# Designing a nanobody against a DarT family protein

The target is a DarT family protein from Pseudomonadota, one of a group of enzymes that attach ADP-ribose to thymidine in single-stranded DNA.

Target sequence: MLNLIAMLRHPLNAAILSADQSTRGLIVEAAVEKRKIKFVWHFTRLENLDSILLNGLVPRAILEAQSTSAIYNDAYRLDGEKAANCLSIGHPNYKMFFSLRQHNPQQEWVVLACKPSILWLKDCAFCYENAASSNVKAIPLASRKGLGAFEKLFSPADGKPCRTDLKLPDDCPTNPQAEVLVFDIIEPKYILGAVCQSSSRRDELKAKYPNFGFLYHKSLFSARMDYSHWK

Starting nanobody: QWQLVESGGGLVQAGGSLRLSCTASGFIFSDLVMGWYRQTAGNEREWVALINSRGVAVYADSVKGRFTISRDNAKNTVYLQMNSLKPEDTAVYYCTARRDDDDYDYFGRYWGQGTPVTVSS

The predicted pose of the binder on its target:
């Protein structure tokens, strides 16, 4: 009976993709599946959570154009890509996250768990290191999209051991500062829930938002296991 | 109620062939991305192949050139033709379905019960 209601995932509710969009999407989806990517991560200040669960992740340029009072997640979005949301595959960008947390140690954060289908359904740029780095910015934006750019996330990094010697999981980009820029609103349907800094916060949010999943887990607030190789 | 029913699994000698079938009911089949995954004991399910509603197929590197996914929209059926089978291909093979949008993916993907394939050396 419940699966007959799931058939109310009516064809009228499905996104209709062009042949080219569907094919490009399938190619990226295959690469995502090969990497066993289950989540895409976005860390944000706790006070942003209510708006995000209601409105989705909204790029800063859209928020500014609407004259909203939203508290921006990333004050040093200095890469100039205000038209994008910044996400991470495998693990949050712990270097950026640590830097932001040191600027305001009293600030509480959450790590959003998002559906990996963002990677093939949304307009994404794949940045093999921090998006603000001169190496990434030297690459034309169009060349930072598609399968080739996605696969570069997992290429060996100059001056570092190979991925096997770093013991990186299949789903982790080589460089811990690798990022995905998403040039769309990420609607609430893509948001599975959040990982919290404490069990008490997890329980509070579970009660407030019963349709979303909440976990308490320290690892997403910490460095990757290979942190000593990345200064 | 929806169903995904796999068939065609069994025992085969290395170098042999098998054809798996999966019939979907309770879906608008022409809207689906269909696929095959496989699982060995003690491991996570491993992606094998996907085919979108327009017949475009993608394959895992380990099976590319040996396996072919195809679909028959009139019969609501997806197939996996497995040629040049190796002992490493021994697994339970699962049919999967999802819509082209991702509302149902990863955490809402539909799965069959699986059909075992054993490739003897």

The site centres on a target helix that offers polar Ser22, nonpolar Leu26 and Ala30, acidic Glu29 and Glu33, and basic Lys34. The nanobody meets it with its framework and its CDR2 and CDR3 loops. Numbering is sequential along each chain, not by an antibody scheme.

All structures and outcomes here are computed, not measured. Each mutant is made from the best design so far, and its changes are dropped unless it improves on that design.

1. For this binder, G26V, I28F and F107Y together are predicted to hinder binding severely. The binder's Gly26 and Ile28, in CDR1, have no steady target contact, while its CDR3 Phe107 rests against target Leu192. The mutant cannot be placed reliably on the target, and the old contacts do not reveal which change is responsible.

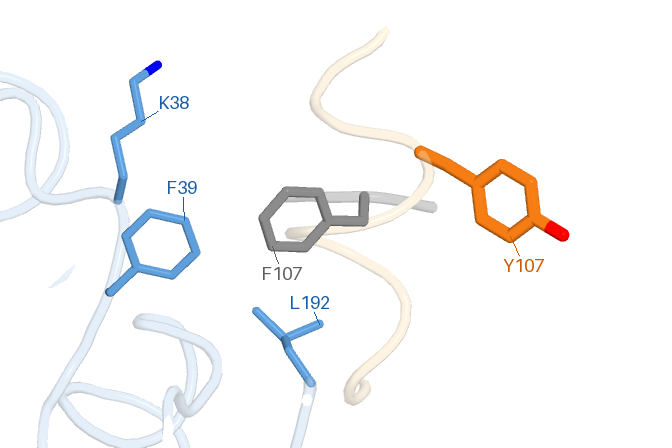
F107Y near target Lys38, Phe39 and Leu192, with the old side chain gray, the new one orange and target residues blue. Here and below, any dashes link polar atoms that lie close in one sampled model; the discussion ignores those that don't recur across predictions.

2. With D101N and D102T in CDR3, predicted affinity increases. Both aspartates only graze the target, as does the new Asn101. The binder's Thr102, however, hydrogen-bonds to the backbone of target Ala15 through both side chain and backbone, and its backbone also bonds to target Tyr190. The pose shifts, and binder Asp105 gains a backbone hydrogen bond to target Lys115. Neutral side chains may let the loop settle closer, since burying charge is costly. Both changes carry forward.

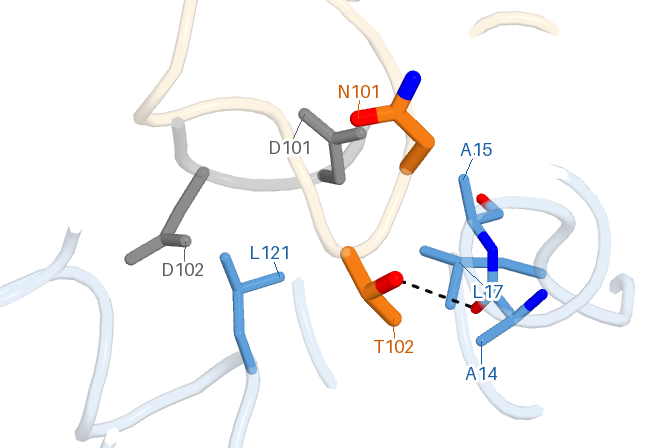
D102T and D101N near target Ala15, Leu17 and Leu121, with the old binder laid onto the new pose.

3. At first pass, L50H, T102Q and D105Y seem to hurt predicted binding badly. No dependable pose emerges. Histidine puts a polar ring where CDR2 Leu50 lies against target Leu26 and Glu29. The CDR3 changes remove the threonine that bonds to target Ala15 and the aspartate that bonds to target Ser117. Any of these could matter.

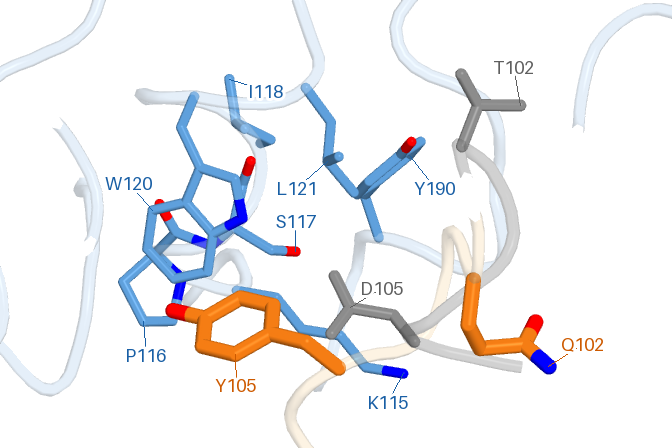
D105Y and T102Q, overlaid on the earlier pose, near target Lys115, Ser117 and Tyr190.

4. With V58R and N101Y included, the binder is expected to fall far short of the best design so far. CDR2 Val58 covers target Leu26, Ile27 and Ala30, a nonpolar patch that probably suits a long, charged arginine poorly. Tyrosine also adds bulk where binder Asn101 skims the surface. Without a trustworthy pose, neither explanation can be checked.

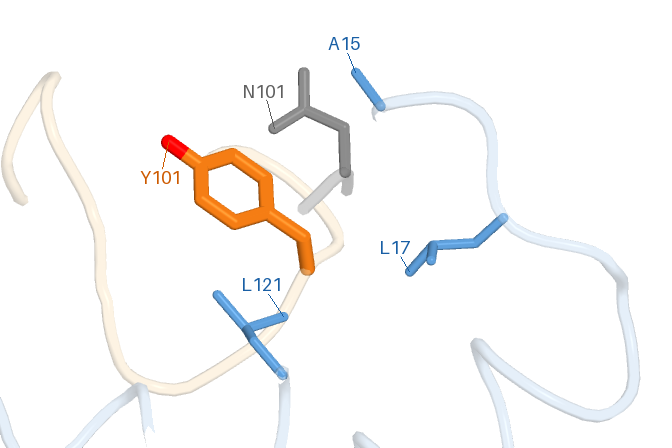
N101Y, overlaid on the earlier pose, near target Ala15, Leu17 and Leu121.

5. As I read the prediction, V58L, R98H and D100N are a large loss for binding. In CDR3, Arg98 forms a salt bridge with target Glu29, and Asp100 hydrogen-bonds to target Ser22. Histidine is shorter than arginine and mostly neutral, asparagine lacks aspartate's charge, and leucine may crowd the patch that valine fits. The mutant's placement is uncertain.

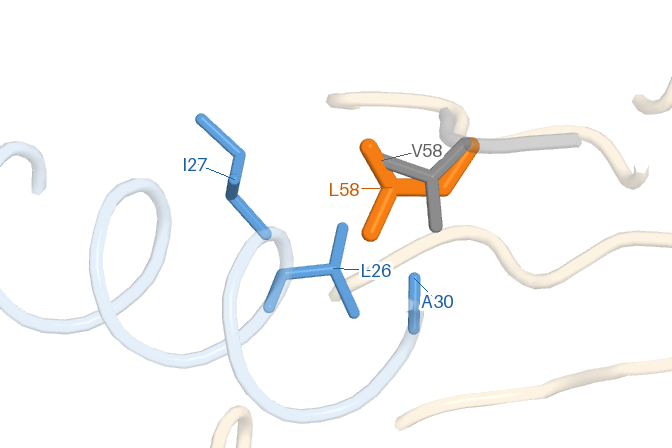
V58L, overlaid on the earlier pose, near target Leu26, Ile27 and Ala30.

6. Computationally, the binder carrying L50G and R98Q binds far less favorably than the best design so far. It finds no convincing pose. Glycine removes the side chain lying on target Leu26 and Glu29, and glutamine cannot form a salt bridge, so the grip around Glu29 plausibly suffers twice.

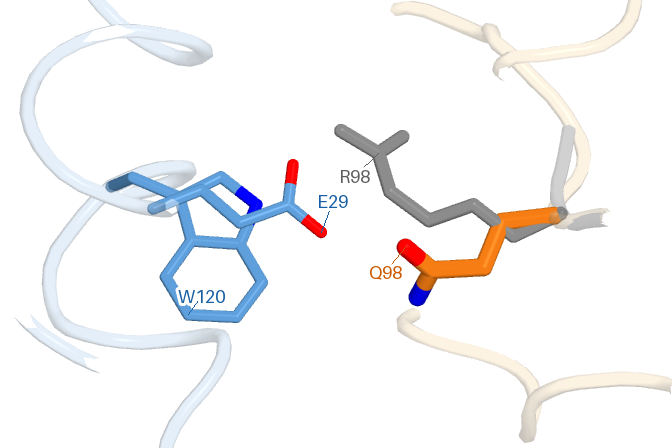
R98Q, overlaid on the earlier pose, near target Glu29 and Trp120.

7. For this binder, N101E, T102D and G108A are predicted to hinder binding greatly. Acidic side chains return to CDR3 beside target Ala15, displacing the hydrogen-bonding threonine, and the pose becomes unreliable. Charge is probably not the whole story, since the starting design has acids there too. Binder Gly108 makes no steady contact, but alanine could restrict the loop's shape.

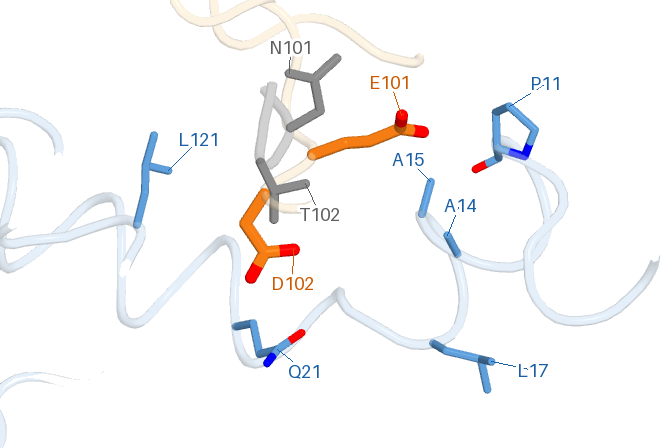
T102D and N101E near target Ala14, Ala15, Leu17 and Leu121.

8. With V56K and D100N, predicted affinity decreases sharply. CDR2 Val56 brushes target Thr23 and Leu26, so lysine would bring charge to the edge of the nonpolar patch. Asparagine may also weaken the bond that binder Asp100 makes to target Ser22. The mutant has no clear placement, and the two effects cannot be separated.

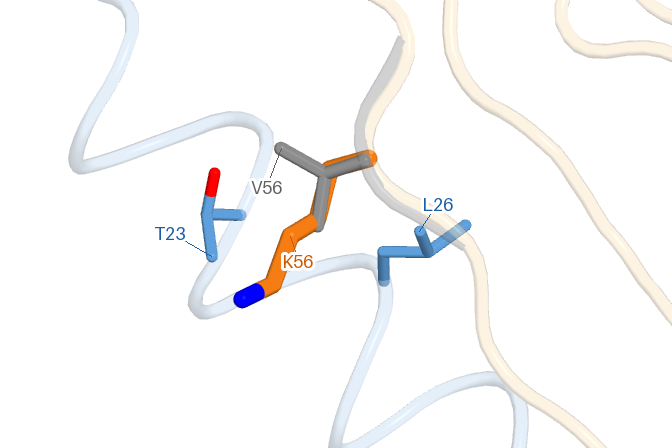
V56K, overlaid on the earlier pose, near target Thr23 and Leu26.

9. On a quick look, R54F and F107Y seem to help predicted binding. CDR2 Arg54 touches target Ala19, whereas phenylalanine spreads across target Ser18, Ala19 and Ser22. Binder position 107 has no steady contact just before or after the change, and binder Asp105 stops leaning on target Lys115. The flat ring's broader fit at position 54 is the likelier cause, though no mutant isolates it. Both changes are kept, so F107Y, also present in mutant 1, can be tolerated.

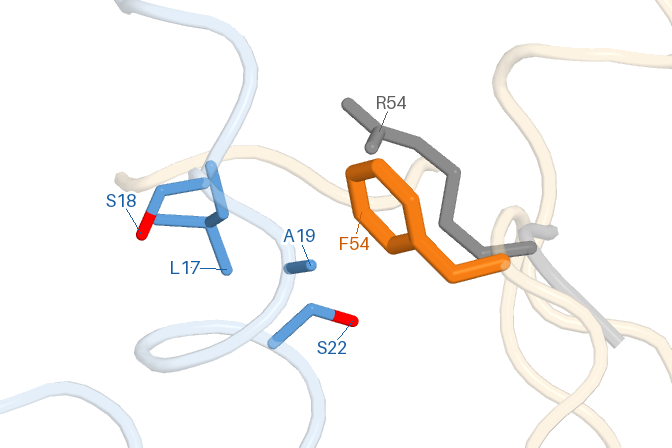
R54F near target Leu17, Ser18, Ala19 and Ser22.

10. With T102P, D105R and Y106R included, the binder is expected to outbind the best design so far. Binder Pro102 trades a backbone hydrogen bond with target Ala15 for nonpolar contact with target Leu121. Binder Arg105 gives up aspartate's bond to target Ser117 and only grazes target Lys189, while binder Arg106 loses tyrosine's contact with that lysine. Elsewhere, the binder's Glu44 meets target Lys38, its Asn101 bonds to the backbone of target Ala15, and its Tyr107 settles on target Leu121, although its Arg109 loses a salt bridge to target Glu33. Proline may stiffen CDR3 into a better-fitting shape. All three changes carry forward.

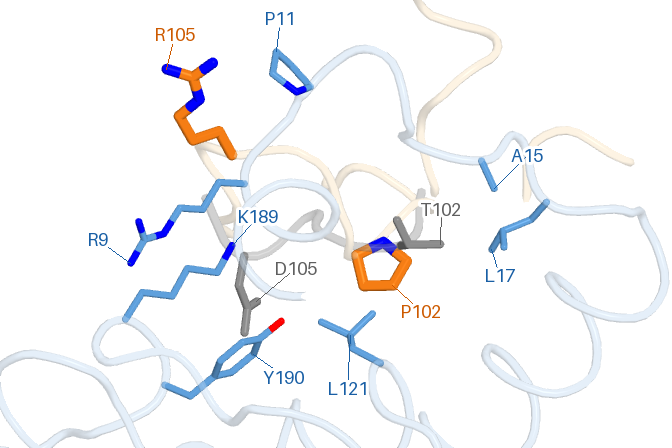
T102P and D105R near target Ala15, Leu121, Lys189 and Tyr190.

11. The way I see it, D100S and R109L are a heavy loss for modelled binding. Binder Asp100 now nestles against target Leu17 while bonding to target Ser22, and binder Arg109 pairs with target Glu29. Serine has less reach and leucine no charge, which may explain why no settled pose appears.

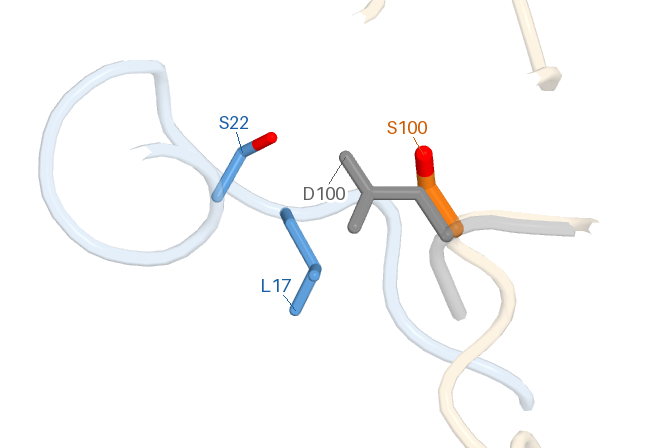
D100S, overlaid on the earlier pose, near target Leu17 and Ser22.

12. Computationally, the binder carrying R98L and R105Y binds much less favorably than the best design so far. Its position on the target is unresolved. Binder Arg105 hardly reaches target Lys189, so the stronger suspect is leucine's inability to replace the salt bridge from binder Arg98 to target Glu29.

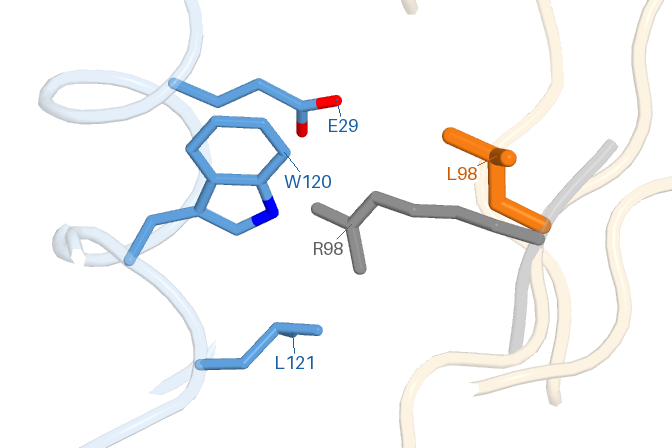
R98L, overlaid on the earlier pose, near target Glu29, Trp120 and Leu121.

13. For this binder, V33L, D103A and R109Y are predicted to hinder binding strongly. CDR1 Val33 only brushes target Leu26, and CDR3 Asp103 has already lost its initial salt bridge to target Lys189. Removing the charge that binder Arg109 offers target Glu29 seems the likeliest problem, but there is no reliable pose to inspect.

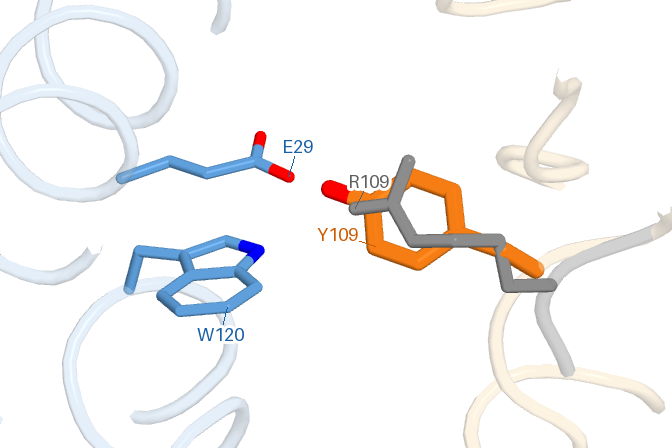
R109Y, overlaid on the earlier pose, near target Glu29 and Trp120.

14. With R98N and R105G, predicted affinity drops steeply. The mutant does not dock convincingly. Short, neutral asparagine cannot reproduce arginine's pairing with target Glu29, and glycine, though it replaces only a faint contact, may loosen CDR3.

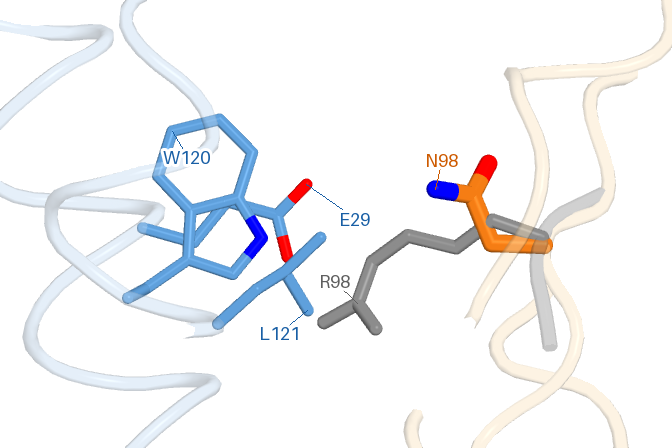
R98N, overlaid on the earlier pose, near target Glu29, Trp120 and Leu121.

15. At first pass, L50T and R105F seem to hurt predicted binding greatly. Binder Thr50 keeps leucine's contact with target Leu26 but loses the one with Glu29, while binder Phe105 grazes target Lys189 as arginine does. The binder's Glu44 and Tyr107 also lose their packing against target Lys38 and Leu121, respectively. A smaller, more polar residue at the centre may unsettle the edges of the interface.

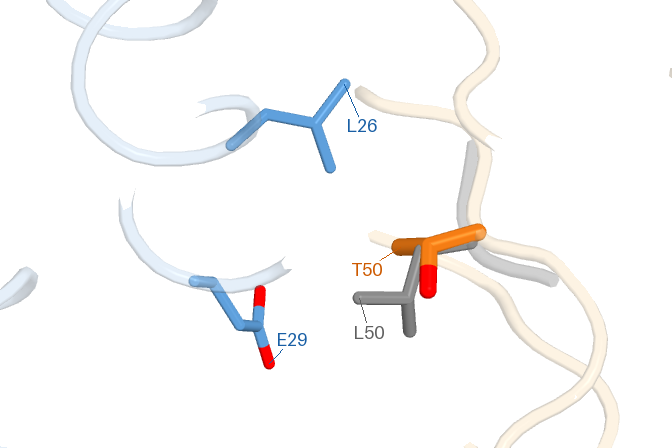
L50T near target Leu26 and Glu29.

16. With N52H, D100R and N101D included, the binder is expected to trail the best design so far by a wide margin. CDR2 Asn52 hydrogen-bonds to target Ser22 and Thr23, binder Asp100 to target Ser22, and binder Asn101 to the backbone of target Ala15. Added bulk and altered charges probably disrupt this network, and no credible pose remains.

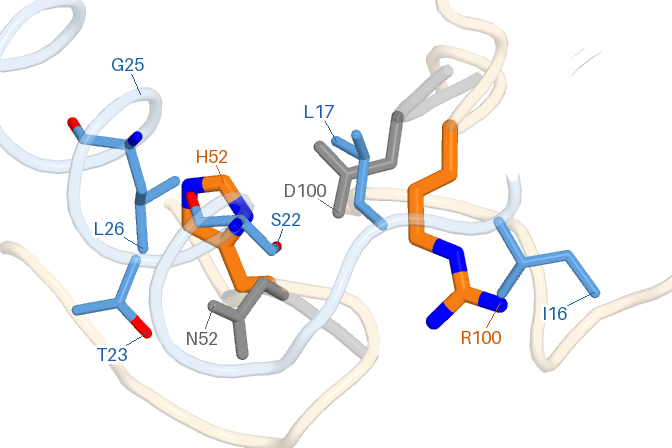
D100R and N52H, overlaid on the earlier pose, near target Leu17, Ser22, Thr23 and Leu26.

17. As I read the prediction, P102S, R105K and R109G are a major loss for binding. Lysine preserves the charge at binder position 105, but serine removes the proline ring that meets target Leu121, and glycine removes a salt bridge to target Glu29. Both could also make CDR3 floppier. The new contacts cannot be established.

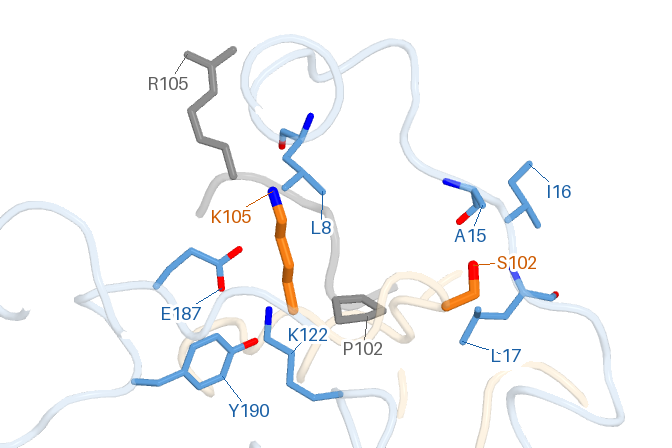
P102S and R105K, overlaid on the earlier pose, near target Ala15, Leu17 and Tyr190.

The best design overall is mutant 10, which carries R54F, D101N, D102P, D105R, Y106R and F107Y relative to the start. It is predicted to bind far better than the starting nanobody, with a confidently modelled interface.

Final sequence: QWQLVESGGGLVQAGGSLRLSCTASGFIFSDLVMGWYRQTAGNEREWVALINSFGVAVYADSVKGRFTISRDNAKNTVYLQMNSLKPEDTAVYYCTARRDNPDYRRYGRYWGQGTPVTVSS

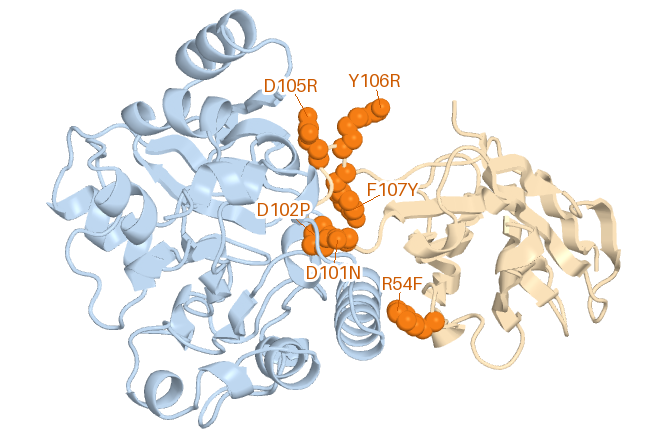
The whole final complex, with the target pale blue, the binder pale orange and side chains that differ from the start as orange spheres.

The predictions favor a binder that covers target Leu26 and Ala30 with nonpolar side chains, here Trp47, Leu50, Val56 and Val58. They favor arginines at binder positions 98 and 109 facing target Glu29, and compact hydrogen-bonding residues, Asn52 and Asp100, facing target Ser22. Framework Tyr37, Glu44 and Asp61 meet target Glu33, Lys38 and Lys34, respectively, though no mutant tests them.

The predicted gains come around this core: an aromatic ring at binder position 54 over target Ala19, a neutral amide at 101 beside target Ala15, and proline at 102 with tyrosine at 107 against target Leu121. Because every mutant combines changes, these individual preferences remain inferences. Taken together, the predictions argue against removing either arginine that faces target Glu29, replacing binder Asp100, returning acids to binder positions 101 and 102, or swapping the nonpolar cover of target Leu26 for small, polar or charged residues.